The target is nucleoside diphosphate kinase from Picosynechococcus sp.: MERTFVMVKPDGVQRGLVGDVIRRFEAKGFKLVGLKLVSVSRELAEQHYGVHRERPFFGSLVEFIISVPVVAMVWEGKGAIAAARKIIGATNPLEAEPGTIRGDFGVDIGRNLIHGSDGPDTAASEIALWFSESELANWEPATKAWLYE

The starting design is a 93-residue minibinder: GLPVTITVDMTKLSEKQRKELELEMYNLLKKNGIDAAQVYEDDDVEEMFKDKKGNPVLTIYLSASMDEKKVEKYVKDAEKYLKKKGYKYTVKR

Predicted starting complex, target first:
């Protein structure tokens, strides 16, 4: 079973899309392992965007993510990292397919609603950055035999 | 308004020139009062730096929801800079 980090960004929270995002990941059959509403500190934002530290837009990204609380999540399931990004849709919402979060709700690339980890290494580091071990739930859904052979 | 996209061909640019191009295009956003967080997205920044065929470009997307006067001023300033540098670019409206 694979875990991925998903975050509803300030624009997704302001638009009241948190419930729809959760519903879509649950409907896919992923197990919810972590969920919290976070007022992002500057330190956390700077760590999250650390790969962009030398880019001219780094400060703007940090200011945006700390502007409104975000919803941080951890989802678990078979192929969860790649599947989450398919559920989210293409980076430019106008190019995202209907049925994806960005395709159904987004219009502007700079307001693309949601973040999902792009690979196993980033998923592991983002989960560890955003969640303590005590914030992650250890449980077994009763539906497992109906999702997997 | 309609969305405006500026695409700059970086195929013949050195890494130093690409960094300078990115910085100047960013500075022009700030000069014109455009919030760079509305232009740059955080997940797939690399998609700003390649076209659908994988060619190296810089793409600046200016949403239809942005202040049209600020956007057109930015486009004018960006075109002046790009022409001065001799860089190939397109503006799509």

The site combines a basic pocket, lined by the target's Lys9, Arg102 and His115, with a nonpolar patch formed by Pro56, Phe57, Leu61 and Phe64. The target's Arg55 borders the patch, while Thr91, Asp108 and Ile109 offer further footing. The starting binder reaches the pocket with an acidic loop carrying Asp42, Asp43 and Asp44, and lays its first helix against the patch.

Each candidate is compared with the template, the best design up to that point. All structures and changes in binding described here are computed predictions, not measurements.

## Candidate 1: positions 22 and 47

With isoleucine in place of Glu22 and glutamine in place of Glu47, the binder's engagement with the target likely fades. In the template, Glu22 on the first helix forms a salt bridge with the target's Arg55 and rests against Pro56, while Glu47 on the second helix hydrogen-bonds to the target's Thr91. The candidate cannot be placed reliably on the target, so its contacts are unknown. Losing the salt bridge is a plausible cost, but either swap could be responsible.

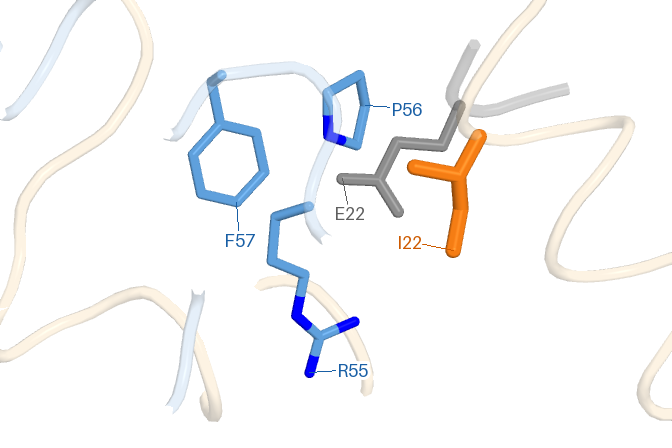
Isoleucine in place of Glu22 beside the target's Arg55, Pro56 and Phe57, with the old side chain gray, the new one orange and target residues blue. These views use one predicted model apiece and draw its polar contacts as dashes; the text follows the consensus of the predictions, so the two can differ.

## Candidate 2: positions 47 and 61

With aspartate in place of Glu47 and glutamate in place of Tyr61, the binder is expected to track the template closely. The first swap shortens the acid that bonds to the target's Thr91, and the second removes a ring on the binder's second strand that lies against the target's Ile109. The modeled placement is too uncertain to show how these changes are absorbed. Neither is kept.

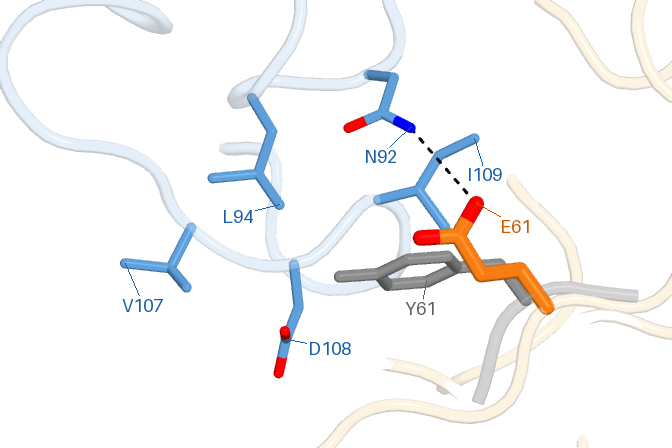
Glutamate in place of Tyr61, near the target's Asn92, Asp108 and Ile109.

## Candidate 3: positions 40 and 41

The modeled complex suggests that phenylalanine in place of Tyr40, together with alanine in place of Glu41, slightly tightens binding. Both lie in the binder's acidic loop. The ring at 40 stays against the target's Phe57, whereas alanine only grazes the target's Thr91 and Ile109, where glutamate had packed. Salt bridges appear from binder Asp44 to target Arg102 and from binder Glu46 to target Arg55. Shedding polar groups near nonpolar surfaces may help the loop settle. Both swaps enter the template.

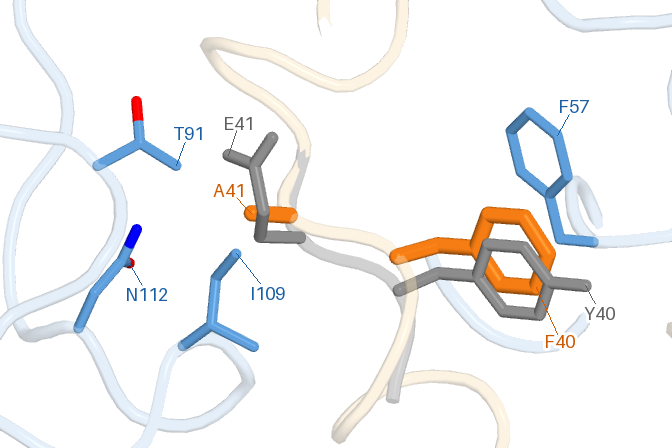
Phenylalanine in place of Tyr40 and alanine in place of Glu41, with the target's Phe57, Thr91, Ile109 and Asn112.

## Candidate 4: positions 26 and 70

For phenylalanine in place of Tyr26 and asparagine in place of Lys70, the prediction is an improvement. Position 26, on the first helix, gives up hydrogen bonds to the target's Ser60 and Pro56 backbone but keeps its ring against Pro56 and Phe57. Binder Asp35 now bonds to that serine. A hydroxyl must shed water to enter an interface, and this one may not repay the cost. Position 70, on the third helix, has no lasting target contact, though an indirect contribution remains possible. Both swaps are carried forward.

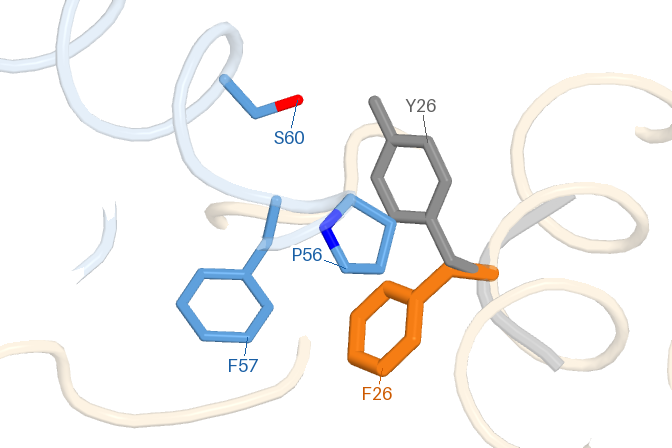
Phenylalanine in place of Tyr26, with the target's Pro56, Phe57 and Ser60.

## Candidate 5: positions 40 and 45

With tyrosine in place of Phe40 and isoleucine in place of Val45, engagement with the target likely weakens. Isoleucine, on the second helix, retains valine's contacts with the target's His52 and Phe57. The tyrosine, however, leaves Phe57 and merely brushes the target's Ile109 and Gly110. Since tyrosine reaches Phe57 in the starting design, the bulkier isoleucine may share in displacing it. The template stands.

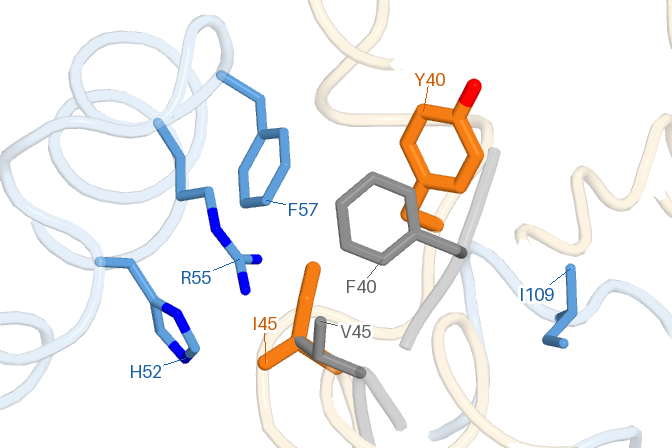
Tyrosine in place of Phe40 and isoleucine in place of Val45, with the target's His52, Arg55, Phe57 and Ile109.

## Candidate 6: position 61

With proline in place of Tyr61, the binder is predicted to keep pace with the template. Proline usually suits a strand poorly, yet here it meets the target's Ile109 as tyrosine does, suggesting that this contact needs no aromatic ring. Binder Leu23 gains contact with the target's Pro56, while binder Asp44 loses its bridge to Arg102. The swap is not adopted.

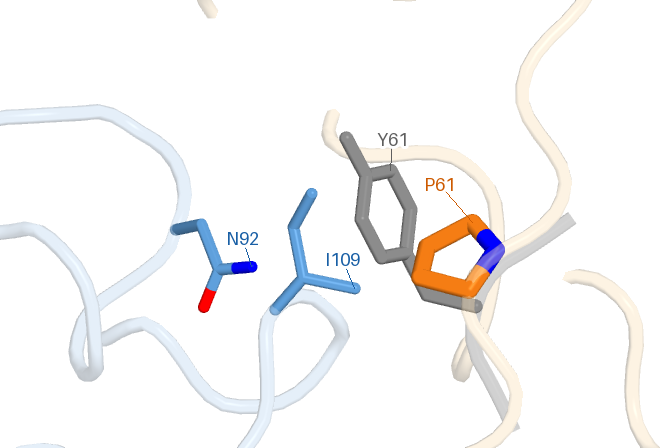
Proline in place of Tyr61, with the target's Asn92 and Ile109.

## Candidate 7: position 66

The modeled complex suggests that leucine in place of Met66 greatly tightens binding. Neither residue at this loop position holds a steady contact with the target, so direct contacts do not explain the gain. Elsewhere, the binder's Phe40, Glu47 and Met48 come to rest on the target's Leu61, Thr91 and Phe57, respectively, while some other contacts lapse. An indirect shift in how the binder sits is possible. Leu66 joins the template.

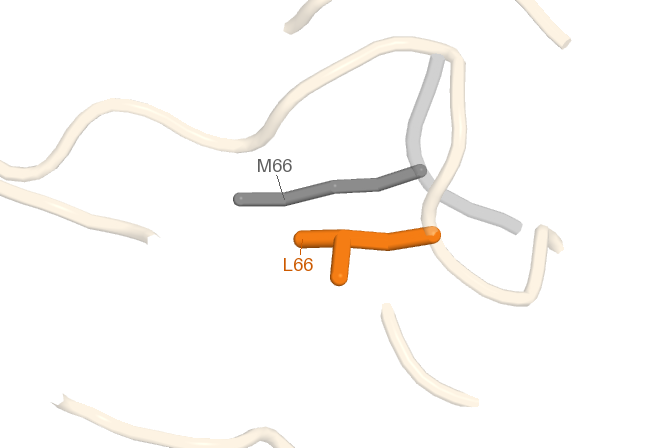
Leucine in place of Met66, with no target residue close enough to be drawn.

## Candidate 8: position 36

For leucine in place of Ala36, the computed result is a large setback. Alanine in this loop only skims the target's Phe57 and Ser60, whereas leucine presses against Phe57. But the binder's Ala37, Gln38 and Ala41 lose their respective contacts with the target's Phe64, Arg111 and Ile109. The larger side chain seems to win its own contact by prying its neighbors away. Alanine stays.

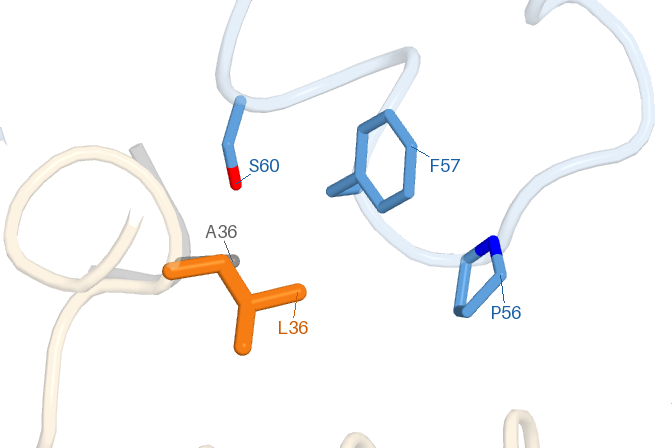
Leucine in place of Ala36, with the target's Pro56, Phe57 and Ser60.

## Candidate 9: positions 38 and 65

With glutamate in place of Gln38 and asparagine in place of Ser65, engagement likely fades. Glutamate keeps glutamine's packing against the target's Arg111 and adds a salt bridge, while either residue at 65 scarcely reaches the target's Asp108. Meanwhile, binder Phe40 parts from target Leu61, and binder Met48 from target Phe57. The new charge pair may be worth less than this nonpolar packing, particularly in an already acidic loop. Neither swap is retained.

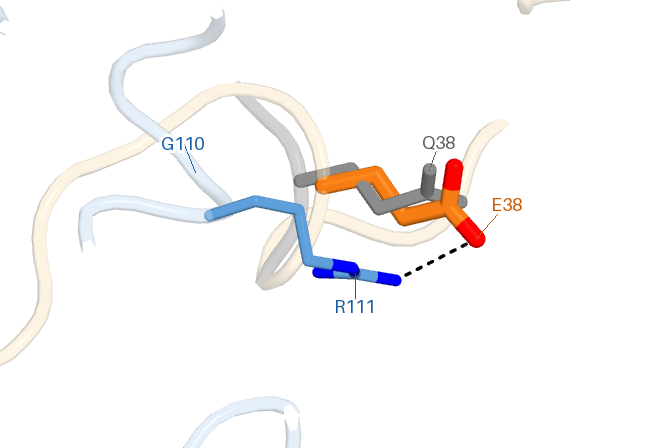
Glutamate in place of Gln38, with the target's Gly110 and Arg111.

## Candidate 10: positions 41 and 47

With tryptophan in place of Ala41 and serine in place of Glu47, the binder is expected to fall far short of the template. Tryptophan extends alanine's contact with the target's Ile109 to Thr91, which serine also touches, as glutamate did. However, binder Asp43 loses its salt bridge to the target's Lys9, and binder Asp42 no longer lies against that lysine. The bulky ring may disturb the loop's fit in the pocket, although the serine could contribute. Both swaps are dropped.

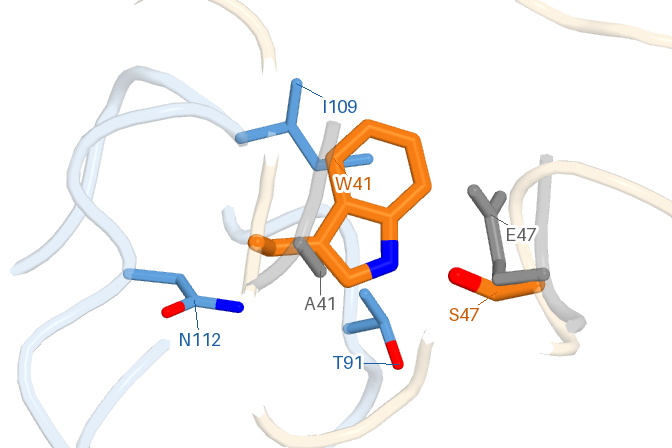
Tryptophan in place of Ala41 and serine in place of Glu47, with the target's Thr91, Ile109 and Asn112.

## Candidate 11: positions 38 and 40

In the modeled complex, tyrosine in place of Gln38 and valine in place of Phe40 together loosen binding. Tyrosine adds a hydrogen bond to the target's Arg111, and valine still reaches the target's Phe57 and Leu61. Yet the bridge from binder Asp43 to target Lys9 disappears, along with the packing of binder Glu47 and Met48. Valine may fill the patch less fully than a ring, but its effect is not isolated. The template is unchanged.

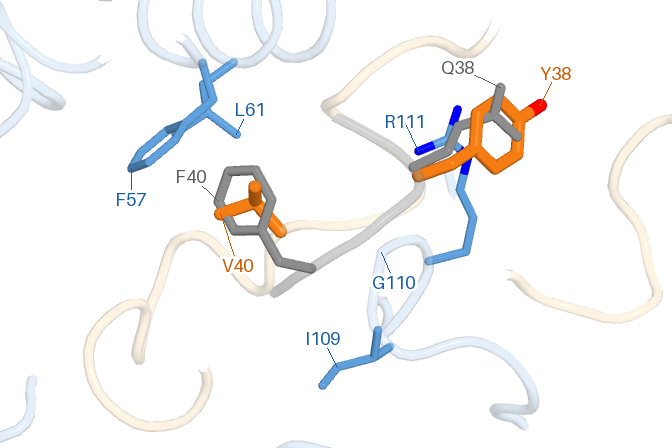
Tyrosine in place of Gln38 and valine in place of Phe40, with the target's Phe57, Leu61 and Arg111.

## Candidate 12: positions 18 and 66

For lysine in place of Arg18 and methionine in place of Leu66, the prediction is a slight improvement. Neither position steadily touches the target before or after, and the contacts offer no explanation. Restoring methionine alongside this first-helix swap does not erase the earlier gain, which cautions against treating Leu66 as essential. This candidate becomes the template.

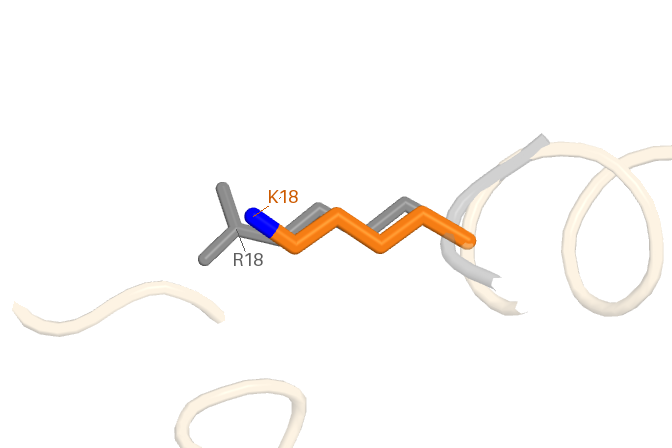
Lysine in place of Arg18, with no target residue near enough to be drawn.

## Candidate 13: positions 22 and 23

With lysine in place of Glu22 and tryptophan in place of Leu23, engagement likely falls sharply. The first swap puts a positive charge where an acid had paired with the target's Arg55, and the second adds bulk where leucine just grazes the target's Pro56. Repulsion and crowding are both plausible, but no dependable arrangement of the complex emerges to distinguish them. Neither swap is kept.

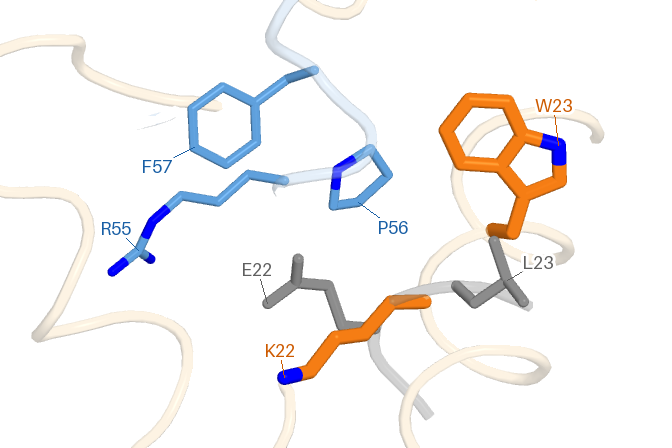
Lysine in place of Glu22 and tryptophan in place of Leu23, with the target's Arg55, Pro56 and Phe57.

## Candidate 14: positions 26 and 36

With isoleucine in place of Phe26 and threonine in place of Ala36, the binder is predicted to underperform the template by a wide margin. Isoleucine keeps contact with the target's Pro56 but loses Phe57, while threonine gains a hydrogen bond to the target's Ser60. Binder Phe40 also leaves target Leu61, and binder Asp43 loses target Lys9. The missing aromatic contact and the added bulk at 36 may both matter. The template stands.

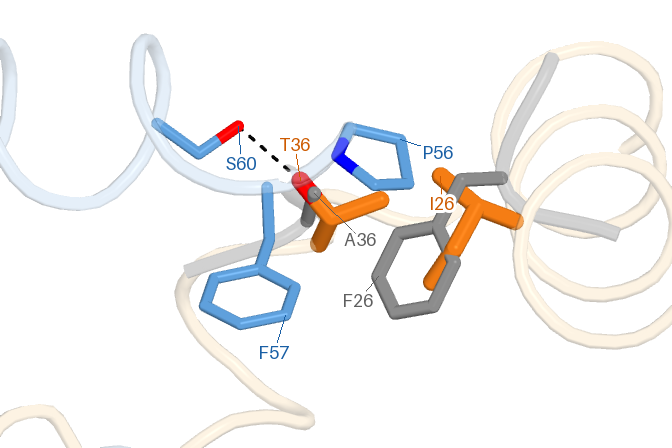
Isoleucine in place of Phe26 and threonine in place of Ala36, with the target's Pro56, Phe57 and Ser60.

## Candidate 15: positions 37 and 44

The modeled complex suggests that tyrosine in place of Ala37, with glutamine in place of Asp44, greatly loosens binding. Tyrosine preserves alanine's contacts with the target's Ser60 and Phe64 and adds a hydrogen bond to Arg111. Glutamine bonds to the target's Thr91 as aspartate does. However, binder Gln38 loses target Arg111, and binder Asp43 again loses target Lys9. Extra bulk, or less negative charge near the basic pocket, may unsettle the loop. Both swaps are discarded.

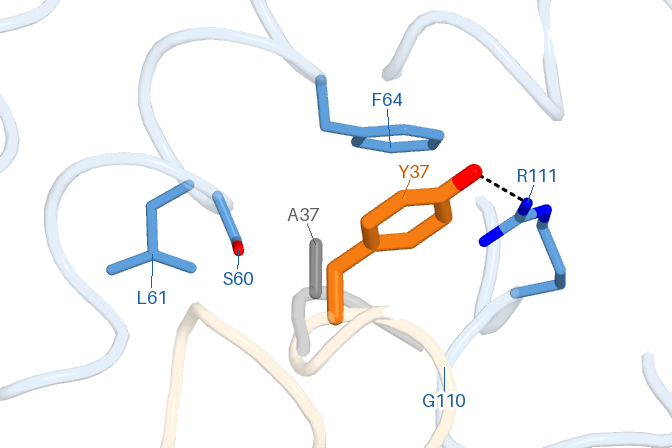
Tyrosine in place of Ala37, with the target's Ser60, Phe64 and Arg111.

## Candidate 16: position 49

For tyrosine in place of Phe49, the computed change is neutral. Phenylalanine on the second helix hardly reaches the target's Arg55, whereas tyrosine hydrogen-bonds to it. The new bond may do little more than replace bonds to water. The template keeps phenylalanine.

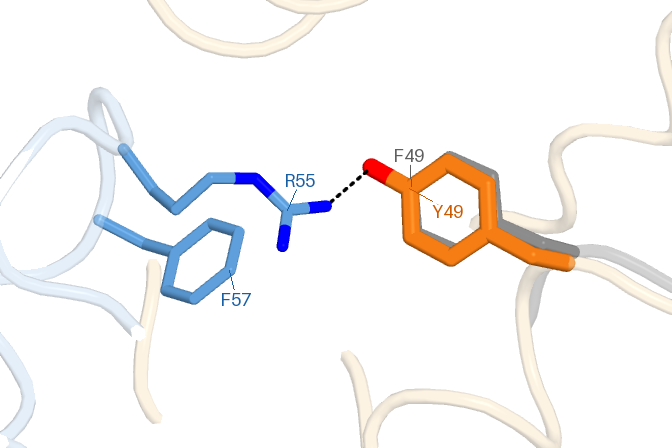
Tyrosine in place of Phe49, with the target's Arg55 and Phe57.

## Candidate 17: positions 40 and 41

With tyrosine in place of Phe40 and glycine in place of Ala41, engagement likely fades severely. The ring keeps the target's Phe57 but loses Leu61, and glycine only brushes the target's Ile109, where alanine had packed. Binder Asp43 and Asp44 lose their respective bonds to the target's Lys9 and Thr91. A hydroxyl beside the nonpolar patch and a more flexible backbone could each disturb the loop. Neither swap is adopted.

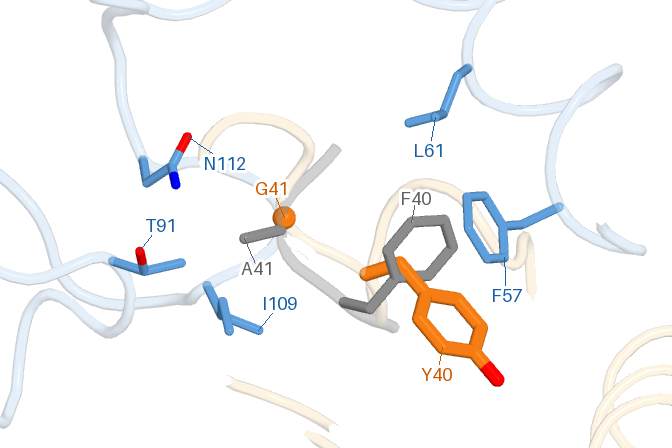
Tyrosine in place of Phe40 and glycine in place of Ala41, with the target's Phe57, Leu61, Thr91 and Ile109.

## The resulting design

Candidate 12 is the best overall, and is predicted to bind far better than the starting design. It differs by Lys18, Phe26, Phe40, Ala41 and Asn70.

Its sequence is: GLPVTITVDMTKLSEKQKKELELEMFNLLKKNGIDAAQVFADDDVEEMFKDKKGNPVLTIYLSASMDEKNVEKYVKDAEKYLKKKGYKYTVKR

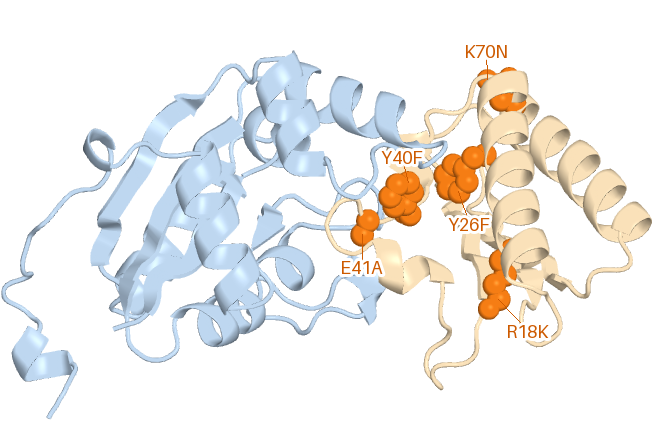
The final complex, with the target pale blue, the binder pale orange and side chains that differ from the start shown as orange spheres.

## What the target wants

The predictions favor an acidic loop seated in the basic pocket. Binder Asp42 engages the target's Lys9 and Tyr49, Asp43 its Lys9, Arg102 and Asn112, and Asp44 its Thr91. The first two acids are never swapped, so their importance is inferred from contacts, notably the loss of the bridge from Asp43 to Lys9 in several setbacks. Glutamate is also favored at binder position 22, opposite the target's Arg55.

Around the target's Phe57, the predictions favor nonpolar side chains: phenylalanine at binder positions 26 and 40, supported by Val45 and Met48. Alanine is preferred at 36, 37 and 41, and glutamine at 38, although only position 36 among these is tested alone. Positions 49 and 61 appear more tolerant.

The changes to avoid, on this evidence, are added bulk at the loop's alanines, glycine at 41, removal of the acid at 22, and exchange of the phenylalanines at 26 and 40 for tyrosine or a smaller branched residue. An extra hydrogen bond or salt bridge brings no predicted benefit where the loop's existing fit is lost along the way.